Reading a minibinder interface on a DUF1338 protein

The starting design is a 70-residue minibinder with three helices, set against a DUF1338 domain-containing protein from Halomonadaceae. All structures and binding effects here are computed estimates that only experiments could confirm.

Target sequence: MDIQQFFSALWDDYVAMTPQAQQIQDAFVADGETIVNDHVAFRTFDRGPITLSALEPHLLALGYTRFAPYDFAEKKLRAFGYLPPSPDMPRVFLSELKCHELSERAQSIIDGLVSQISPDAATQPSVLWSGRLWDAPTFEQYQRLMEESEYAAWLSIIGLRAITSPSASMHLPVMTRSTRC

Starting binder sequence: MSIIFEVINFLIYIYYLYKLAKDDGNGGNNGPERRYLRRMLRRERRRYRHHPHYRIIRRVFRRFRRRIFR

Predicted structure:
């Protein structure tokens, strides 16, 4: 899979996630907005078969270069930024939750989610738009995670998918210029 | 910049939460899950009230709310 095919697949998945996504995009374009996808982020757990280290090889194979580590202690995240092989491609962020920093109850919920993932789930680059690879949590489980980590709560219901807005999903000062449009 | 993606990302998130709440048997009423979602939607919309494109953002939020909450 080449890089253009990769981002085309990510975009198709992104706009398909809600029936309203195309209508929202059309409304902004009609008002004169230019749609620029200058950065893409992925979120995962640091447990199970789809960890940051399991996903990164797909980015490297596309020609991305790891350029910066990040540790967001307050949000319990570790991440890396990745520069594209050409300047007209988006930058990528790949973050994972440090699950051991959550309560034992939260870890038990997360372990219940990641235990459902096939051990070979990360072998293809298409894992990056696979979505939720586990059964949906109960609303109570979601709320339990939300008490400790918005990132975990979000991930439990959305799964592994591209996010295009770093200000809504992560706070990375070194990426402010390339993550704002 | 990226305001369109911020809005889409948030509405995707609310849509998935709505599906989660619906699966817990809270269909069509004003249960606590539905009230939680309505509060999240209102709070997020208010973040944009001074944005130059707020008129469009408000319309998008209103159409979304009508579709999922009726």
């Amino acid at each position: 899979m080449d890089i253009q095919q990769f981002f085309s697949a990510l975009w198709d998945d992104y706009v398909a996630m809600t029936p309203q996504a195309q209508q929202i995009q059309d409304a902004f374009v009609a008002d004169g907005e230019t749609i620029v996808n200058d950065h893409v982020a992925f979120r995962t757990f640091d447990r199970g078969p789809i960890t940051l280290s399991a996903l990164e090889p797909h980015l490297l194979a596309l020609g991305y270069t790891r350029f910066a580590p990040y540790d967001f202690a307050e949000k319990k995240l570790r991440a890396f930024g990745y520069l594209p092989p050409s300047p007209d491609m988006p930058r990528v962020f790949l973050s994972e939750l440090k699950c051991h920093e959550l309560s034992e109850r939260a870890q038990s919920i997360i372990d219940g989610l990641v235990s459902q993932i096939s051990p070979d789930a990360a072998t293809q680059p298409s894992v990056l738009w696979s979505g939720r690879l586990w059964d949906a949590p109960t609303f109570e489980q979601y709320q339990r995670l939300m008490e400790e980590s918005e990132y975990a709560a979000w991930l439990s219901i959305i799964g592994l998918r591209a996010i295009t807005s770093p200000s809504a999903s992560m706070h990375l000062p070194v990426m402010t210029r390339s993550t704002r449009c | 910049m990226s305001i369109i993606f911020e809005v889409i990302n948030f509405l995707i998130y609310i849509y998935y939460l709505y599906k989660l709440a619906k699966d817990d048997g809270n269909g069509g009423n004003n249960g606590p899950e539905r009230r939680y979602l309505r509060r999240m939607l209102r709070r997020e919309r208010r973040r944009y009230r001074h944005h130059p494109h707020y008129r469009i953002i408000r319309r998008v939020f209103r159409r979304f709310r009508r579709r999922i909450f009726r």

Helix 1 of the binder makes most of the contacts. Its early residues, I4, F5, I8, N9 and I12, lie along a target surface that includes W11, Y14, I24, F28 and I163. Further on, binder Y13, Y16, L17 and L20 meet a largely hydrophobic patch formed by target F139, Y142, W154, I157 and I158. Helix 2 also reaches target F139, while helix 3 follows the target helix bearing Q20, I24 and F28. Each trial makes its swaps on the running best, initially this design.

In trial 1, the N9V change is predicted to hurt binding. Binder N9 touches target Y14 and I163 and forms a hydrogen bond with Y14. Valine keeps both neighbours but has no polar group to make that bond, which suggests that the site prefers a polar side chain. The starting design stays.

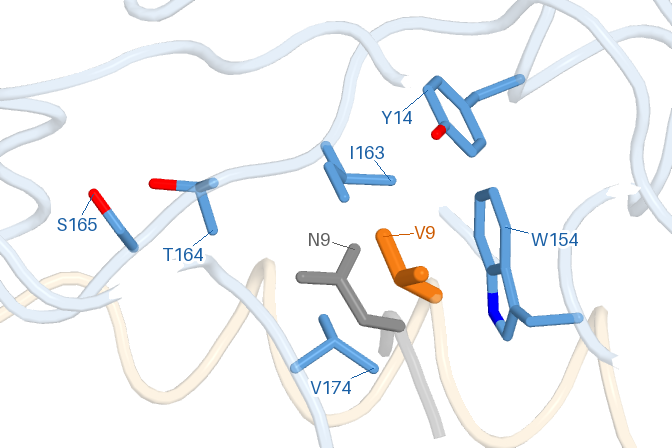
N9V near target Y14, I163 and T164, with the old side chain in gray, the new one in orange and target residues in blue. Dashes in these pictures mark polar contacts in a single prediction; a bond that most other predictions lack is treated as absent in the text.

Trial 2 swaps F64Q, and the predicted effect on affinity is beneficial. On helix 3, the phenylalanine ring rests against target Q20, whereas glutamine forms a hydrogen bond with it. An amide plausibly suits this polar neighbour better than a hydrophobic ring does. Elsewhere, binder I3 and H53 gain contact with target F28, and binder N9 bonds to the backbone of target T164. F64Q joins the running best.

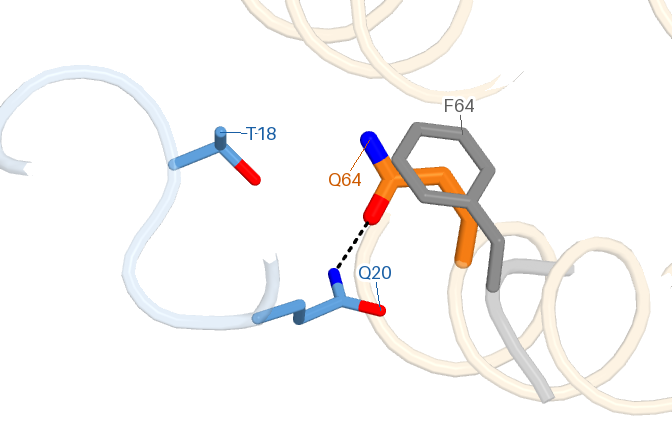
F64Q beside target T18 and Q20.

In trial 3, the binder with Y13L and Y36W is predicted to underperform the running best. Leucine at 13 still touches target W154 and I157 but loses the tyrosine's hydrogen bond to target Y142. Tryptophan at 36, on helix 2, keeps target F139 and Y142 and adds Q143. Binder E44 also comes near the like-charged target E150. The lost bond is a reasonable suspect, but the swaps come together and neither can take the blame alone. Both are dropped.

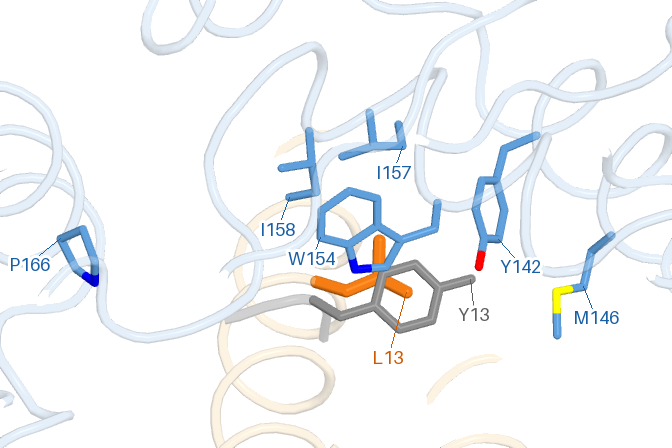
Y13L among target Y142, W154, I157 and I158.

Introducing N29D in trial 4 is expected to leave binding intact. This binder loop position has no lasting contact with the target as either asparagine or aspartate, so the new negative charge probably has little to act on. The running best is unchanged.

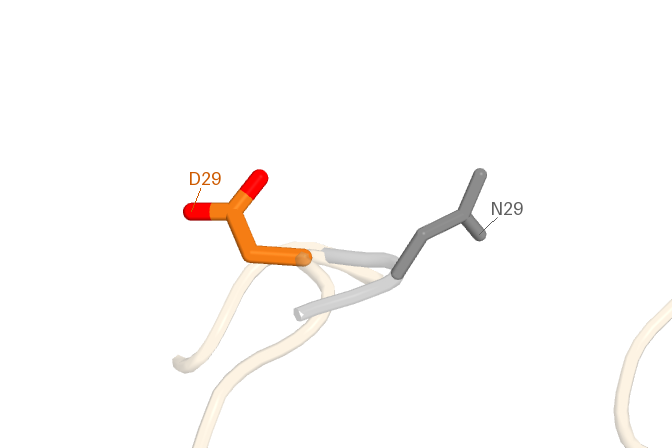
N29D, with no target residue close enough to be drawn.

Adding I4P and I12V in trial 5 should make predicted binding weaker. Proline at 4 still touches target F28, though it lacks the backbone hydrogen bond donor that helices normally use. The shorter valine at 12 holds target M17 and T18 but no longer reaches Y14, and binder F5 loses Y14 as well. A disturbed helix, thinner packing or both could be responsible. Neither swap is kept.

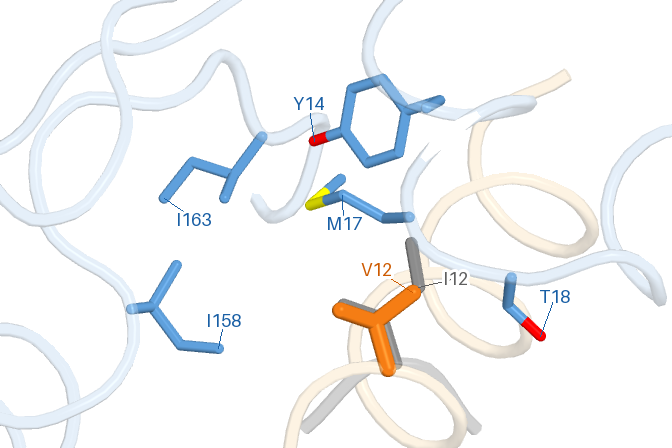
I12V beside target Y14, M17 and T18.

In trial 6, the Y13N change is predicted to hurt binding. Binder Y13 lies against target W154 and I157 while hydrogen bonding to Y142, and asparagine retains only the W154 contact. Leucine misses the same bond in trial 3, so the site appears to want what tyrosine combines: a broad ring for the hydrophobic patch and a polar tip on a long reach. Y13 stays.

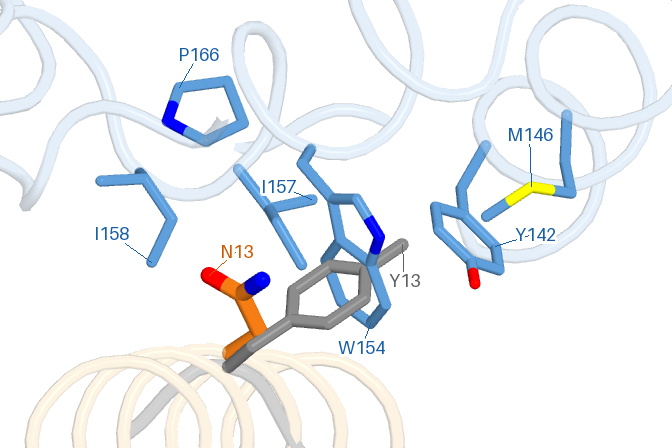
Y13N among target Y142, W154 and I157.

Trial 7 pairs E33A with E44P, and no effect on affinity is expected. Both sit on binder helix 2. Alanine at 33 touches target F139 as the glutamate does, and proline at 44 gives up only a glancing contact with target P166. Binder Y36 gains a hydrogen bond to target Y142, while binder Q64 loses its bond to target Q20. Gains and losses may cancel, and the pair is not carried forward.

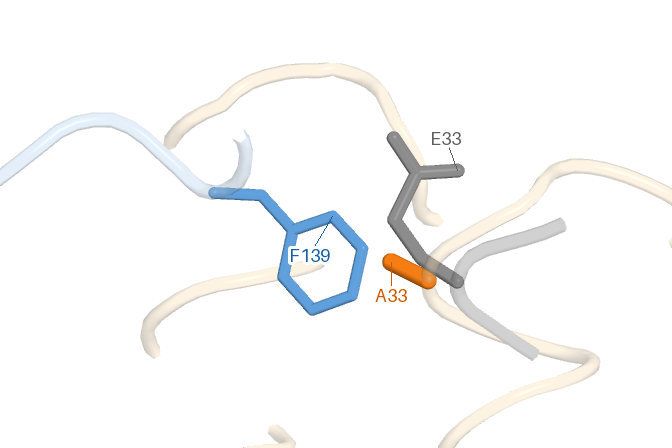
E33A beside target F139.

In trial 8, the binder with F5M is predicted to match the running best. Phenylalanine touches target W11 and Y14, while the flexible, still hydrophobic methionine touches Y14 and T164. The ring therefore seems dispensable. Binder Q64 again loses its bond to target Q20 at no evident cost, so that bond may not fully explain the gain from F64Q. F5 is retained.

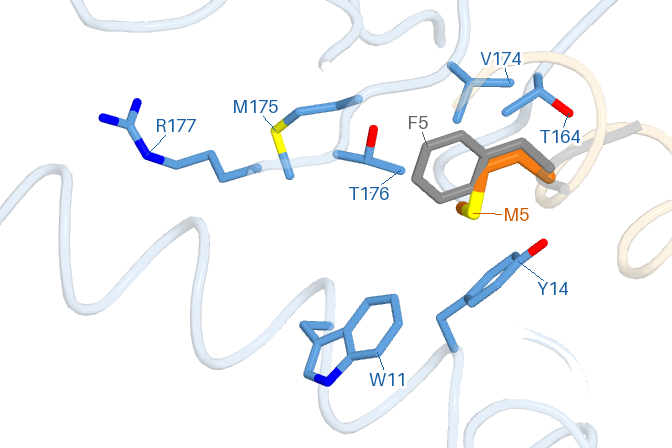
F5M near target W11, Y14 and T164.

Introducing L20F and E33I in trial 9 is predicted to lower binding greatly. Binder L20 sits against the target loop from P137 to F139 and against Y142 and I157. Phenylalanine keeps all of these and adds A136, while isoleucine at 33 still touches target F139. However, binder Y13 and Y16 lose target I157, and binder L17 loses target F139. The larger ring may wedge its neighbours off the surface, though the part played by E33I cannot be separated. Both swaps are discarded.

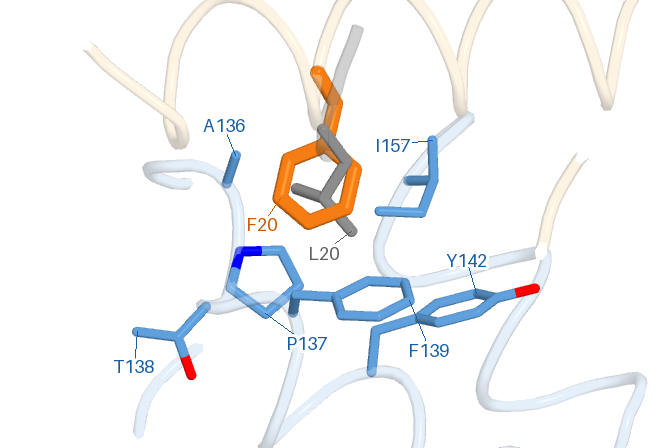
L20F among target A136, P137, F139, Y142 and I157.

Adding M1F in trial 10 should make predicted binding no different. The binder's terminal methionine only brushes target V36, and phenylalanine finds no steady partner. A larger hydrophobic group presumably gains little without a surface to settle on. M1 stays.

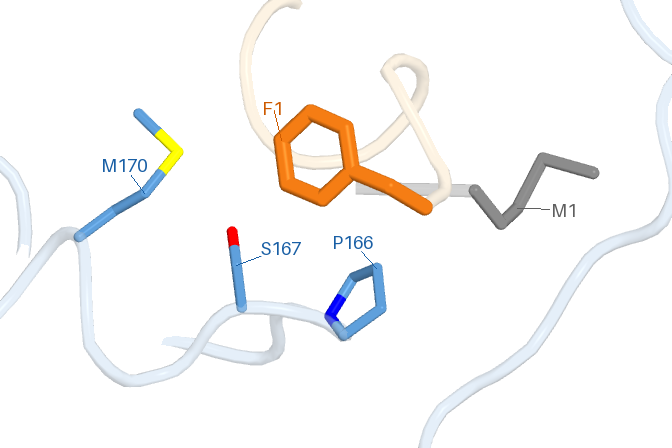
M1F near target P166, S167 and M170, with the old binder laid onto the new pose.

In trial 11, the F5D change is predicted to be neutral for binding. Aspartate gives up the ring's contacts with target W11 and Y14 and touches T164 instead. Binder N9 also loses its hydrogen bonds to target Y14 and the T164 backbone. The contacts do not explain why this costs so little, and they caution against reading N9V as simply one lost bond. Together with F5M, the result marks position 5 as tolerant. The swap is not kept.

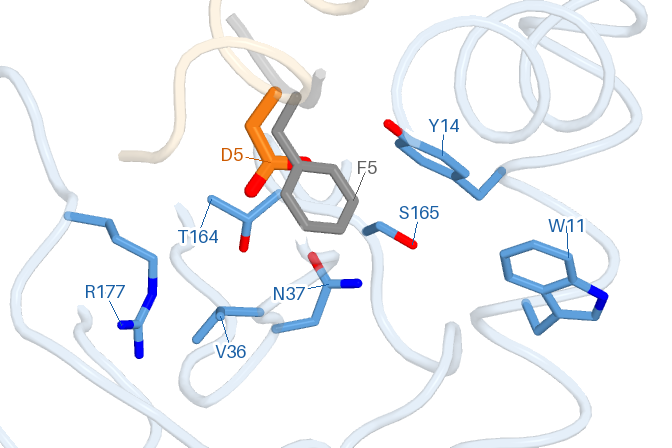
F5D near target W11, Y14 and T164.

Trial 12 combines Y16M and L20V, and the computed effect on affinity is beneficial. At 16, tyrosine touches target I157 and I158, whereas methionine touches M17 and I158. At 20, valine withdraws from the target's P137 to F139 loop and from Y142, keeping only I157. Fewer contacts thus accompany a better prediction. Smaller side chains may let helix 1 settle more comfortably, which would fit the poor result with L20F, but neither swap is tested alone. Both enter the running best.

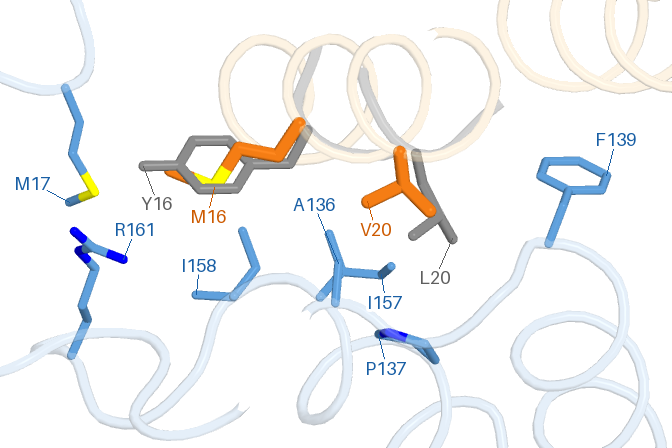
L20V and Y16M near target M17, P137, F139, I157 and I158.

In trial 13, the binder with N9E is predicted to match the running best. Glutamate keeps the hydrogen bond to target Y14 and the contact with I163, and adds bonds to target T164 and S165, including their backbones. The cost of stripping water from a charged group may offset these additions. Position 9 thus accepts either polar residue more readily than valine, and N9 stays.

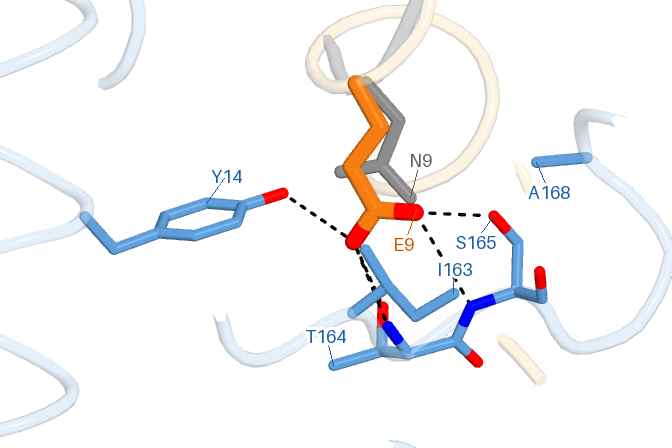
N9E among target Y14, I163, T164 and S165.

Introducing M40H in trial 14 is expected to lower binding. On helix 2, methionine and histidine each only graze target Y142, and binder Y36 even gains a hydrogen bond to that residue. The contacts leave the loss unexplained, although a rigid polar ring may fit less well than a flexible hydrophobic chain. M40 is retained.

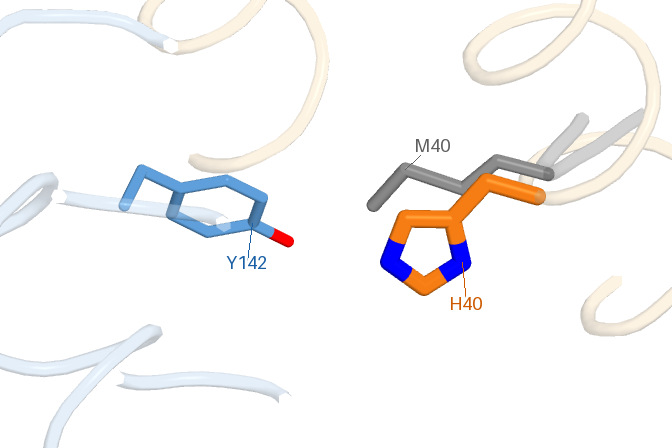
M40H beside target Y142.

Adding Y13N and E33F in trial 15 should make predicted binding much weaker. Asparagine at 13 keeps target W154 and I158 but loses Y142, hydrogen bond included, and I157. Phenylalanine at 33 still touches target F139. The binder shifts on the target, with binder F5 and I8 both losing target Y14. Y13N alone is less damaging in trial 6, so E33F may add to the harm, though the running best has changed in between. Neither swap is kept.

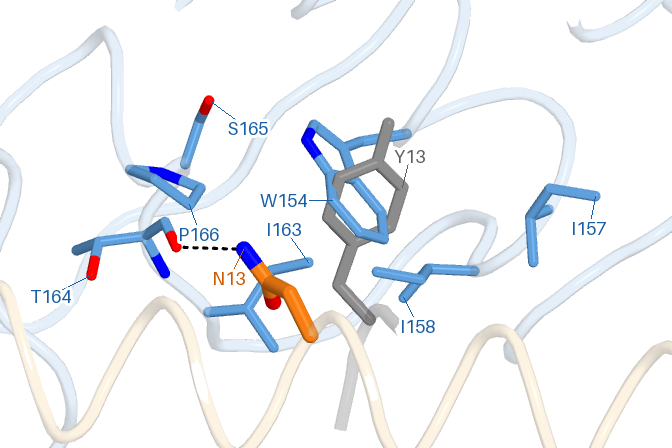
Y13N near target W154, I157 and I158.

The overall best is the design from trial 12, carrying F64Q, Y16M and L20V. It is predicted to bind better than the starting design, and its interface is modelled with confidence.

Final binder sequence: MSIIFEVINFLIYIYMLYKVAKDDGNGGNNGPERRYLRRMLRRERRRYRHHPHYRIIRRVFRRQRRRIFR

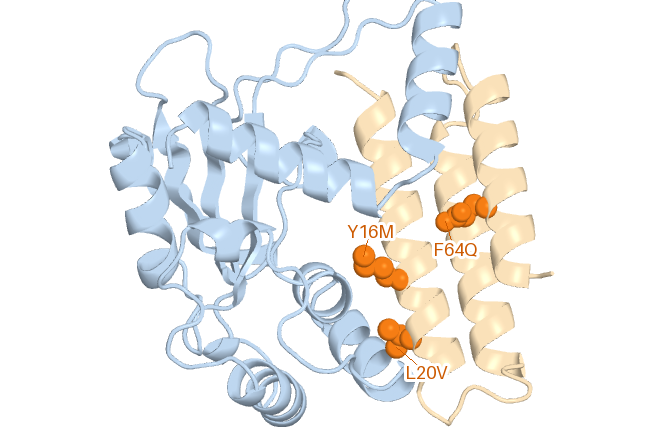
The whole final complex, with the target in pale blue, the binder in pale orange and side chains that differ from the start as orange spheres.

For this target, the predictions favor a mostly hydrophobic helix 1 with well-placed polar groups. Binder position 13 is best served by tyrosine, covering target W154 and I157 and bonding to Y142. Position 9 suits asparagine or glutamate near target Y14. Isoleucines at 4, 8 and 12 line the surface around target Y14, I24 and F28, and methionine at 16 with valine at 20 is the preferred pair beside target I157 and I158. Beyond helix 1, the predictions favor methionine at 40 and glutamine at 64, facing target Q20.

Binder positions 1, 5 and 29 tolerate the swaps tried. The predictions argue against valine at 9, smaller residues at 13, histidine at 40 and the pairing of I4P with I12V. Phenylalanine at 20 and large hydrophobic residues at 33 also call for caution, since they appear in the largest predicted losses, although always alongside another swap.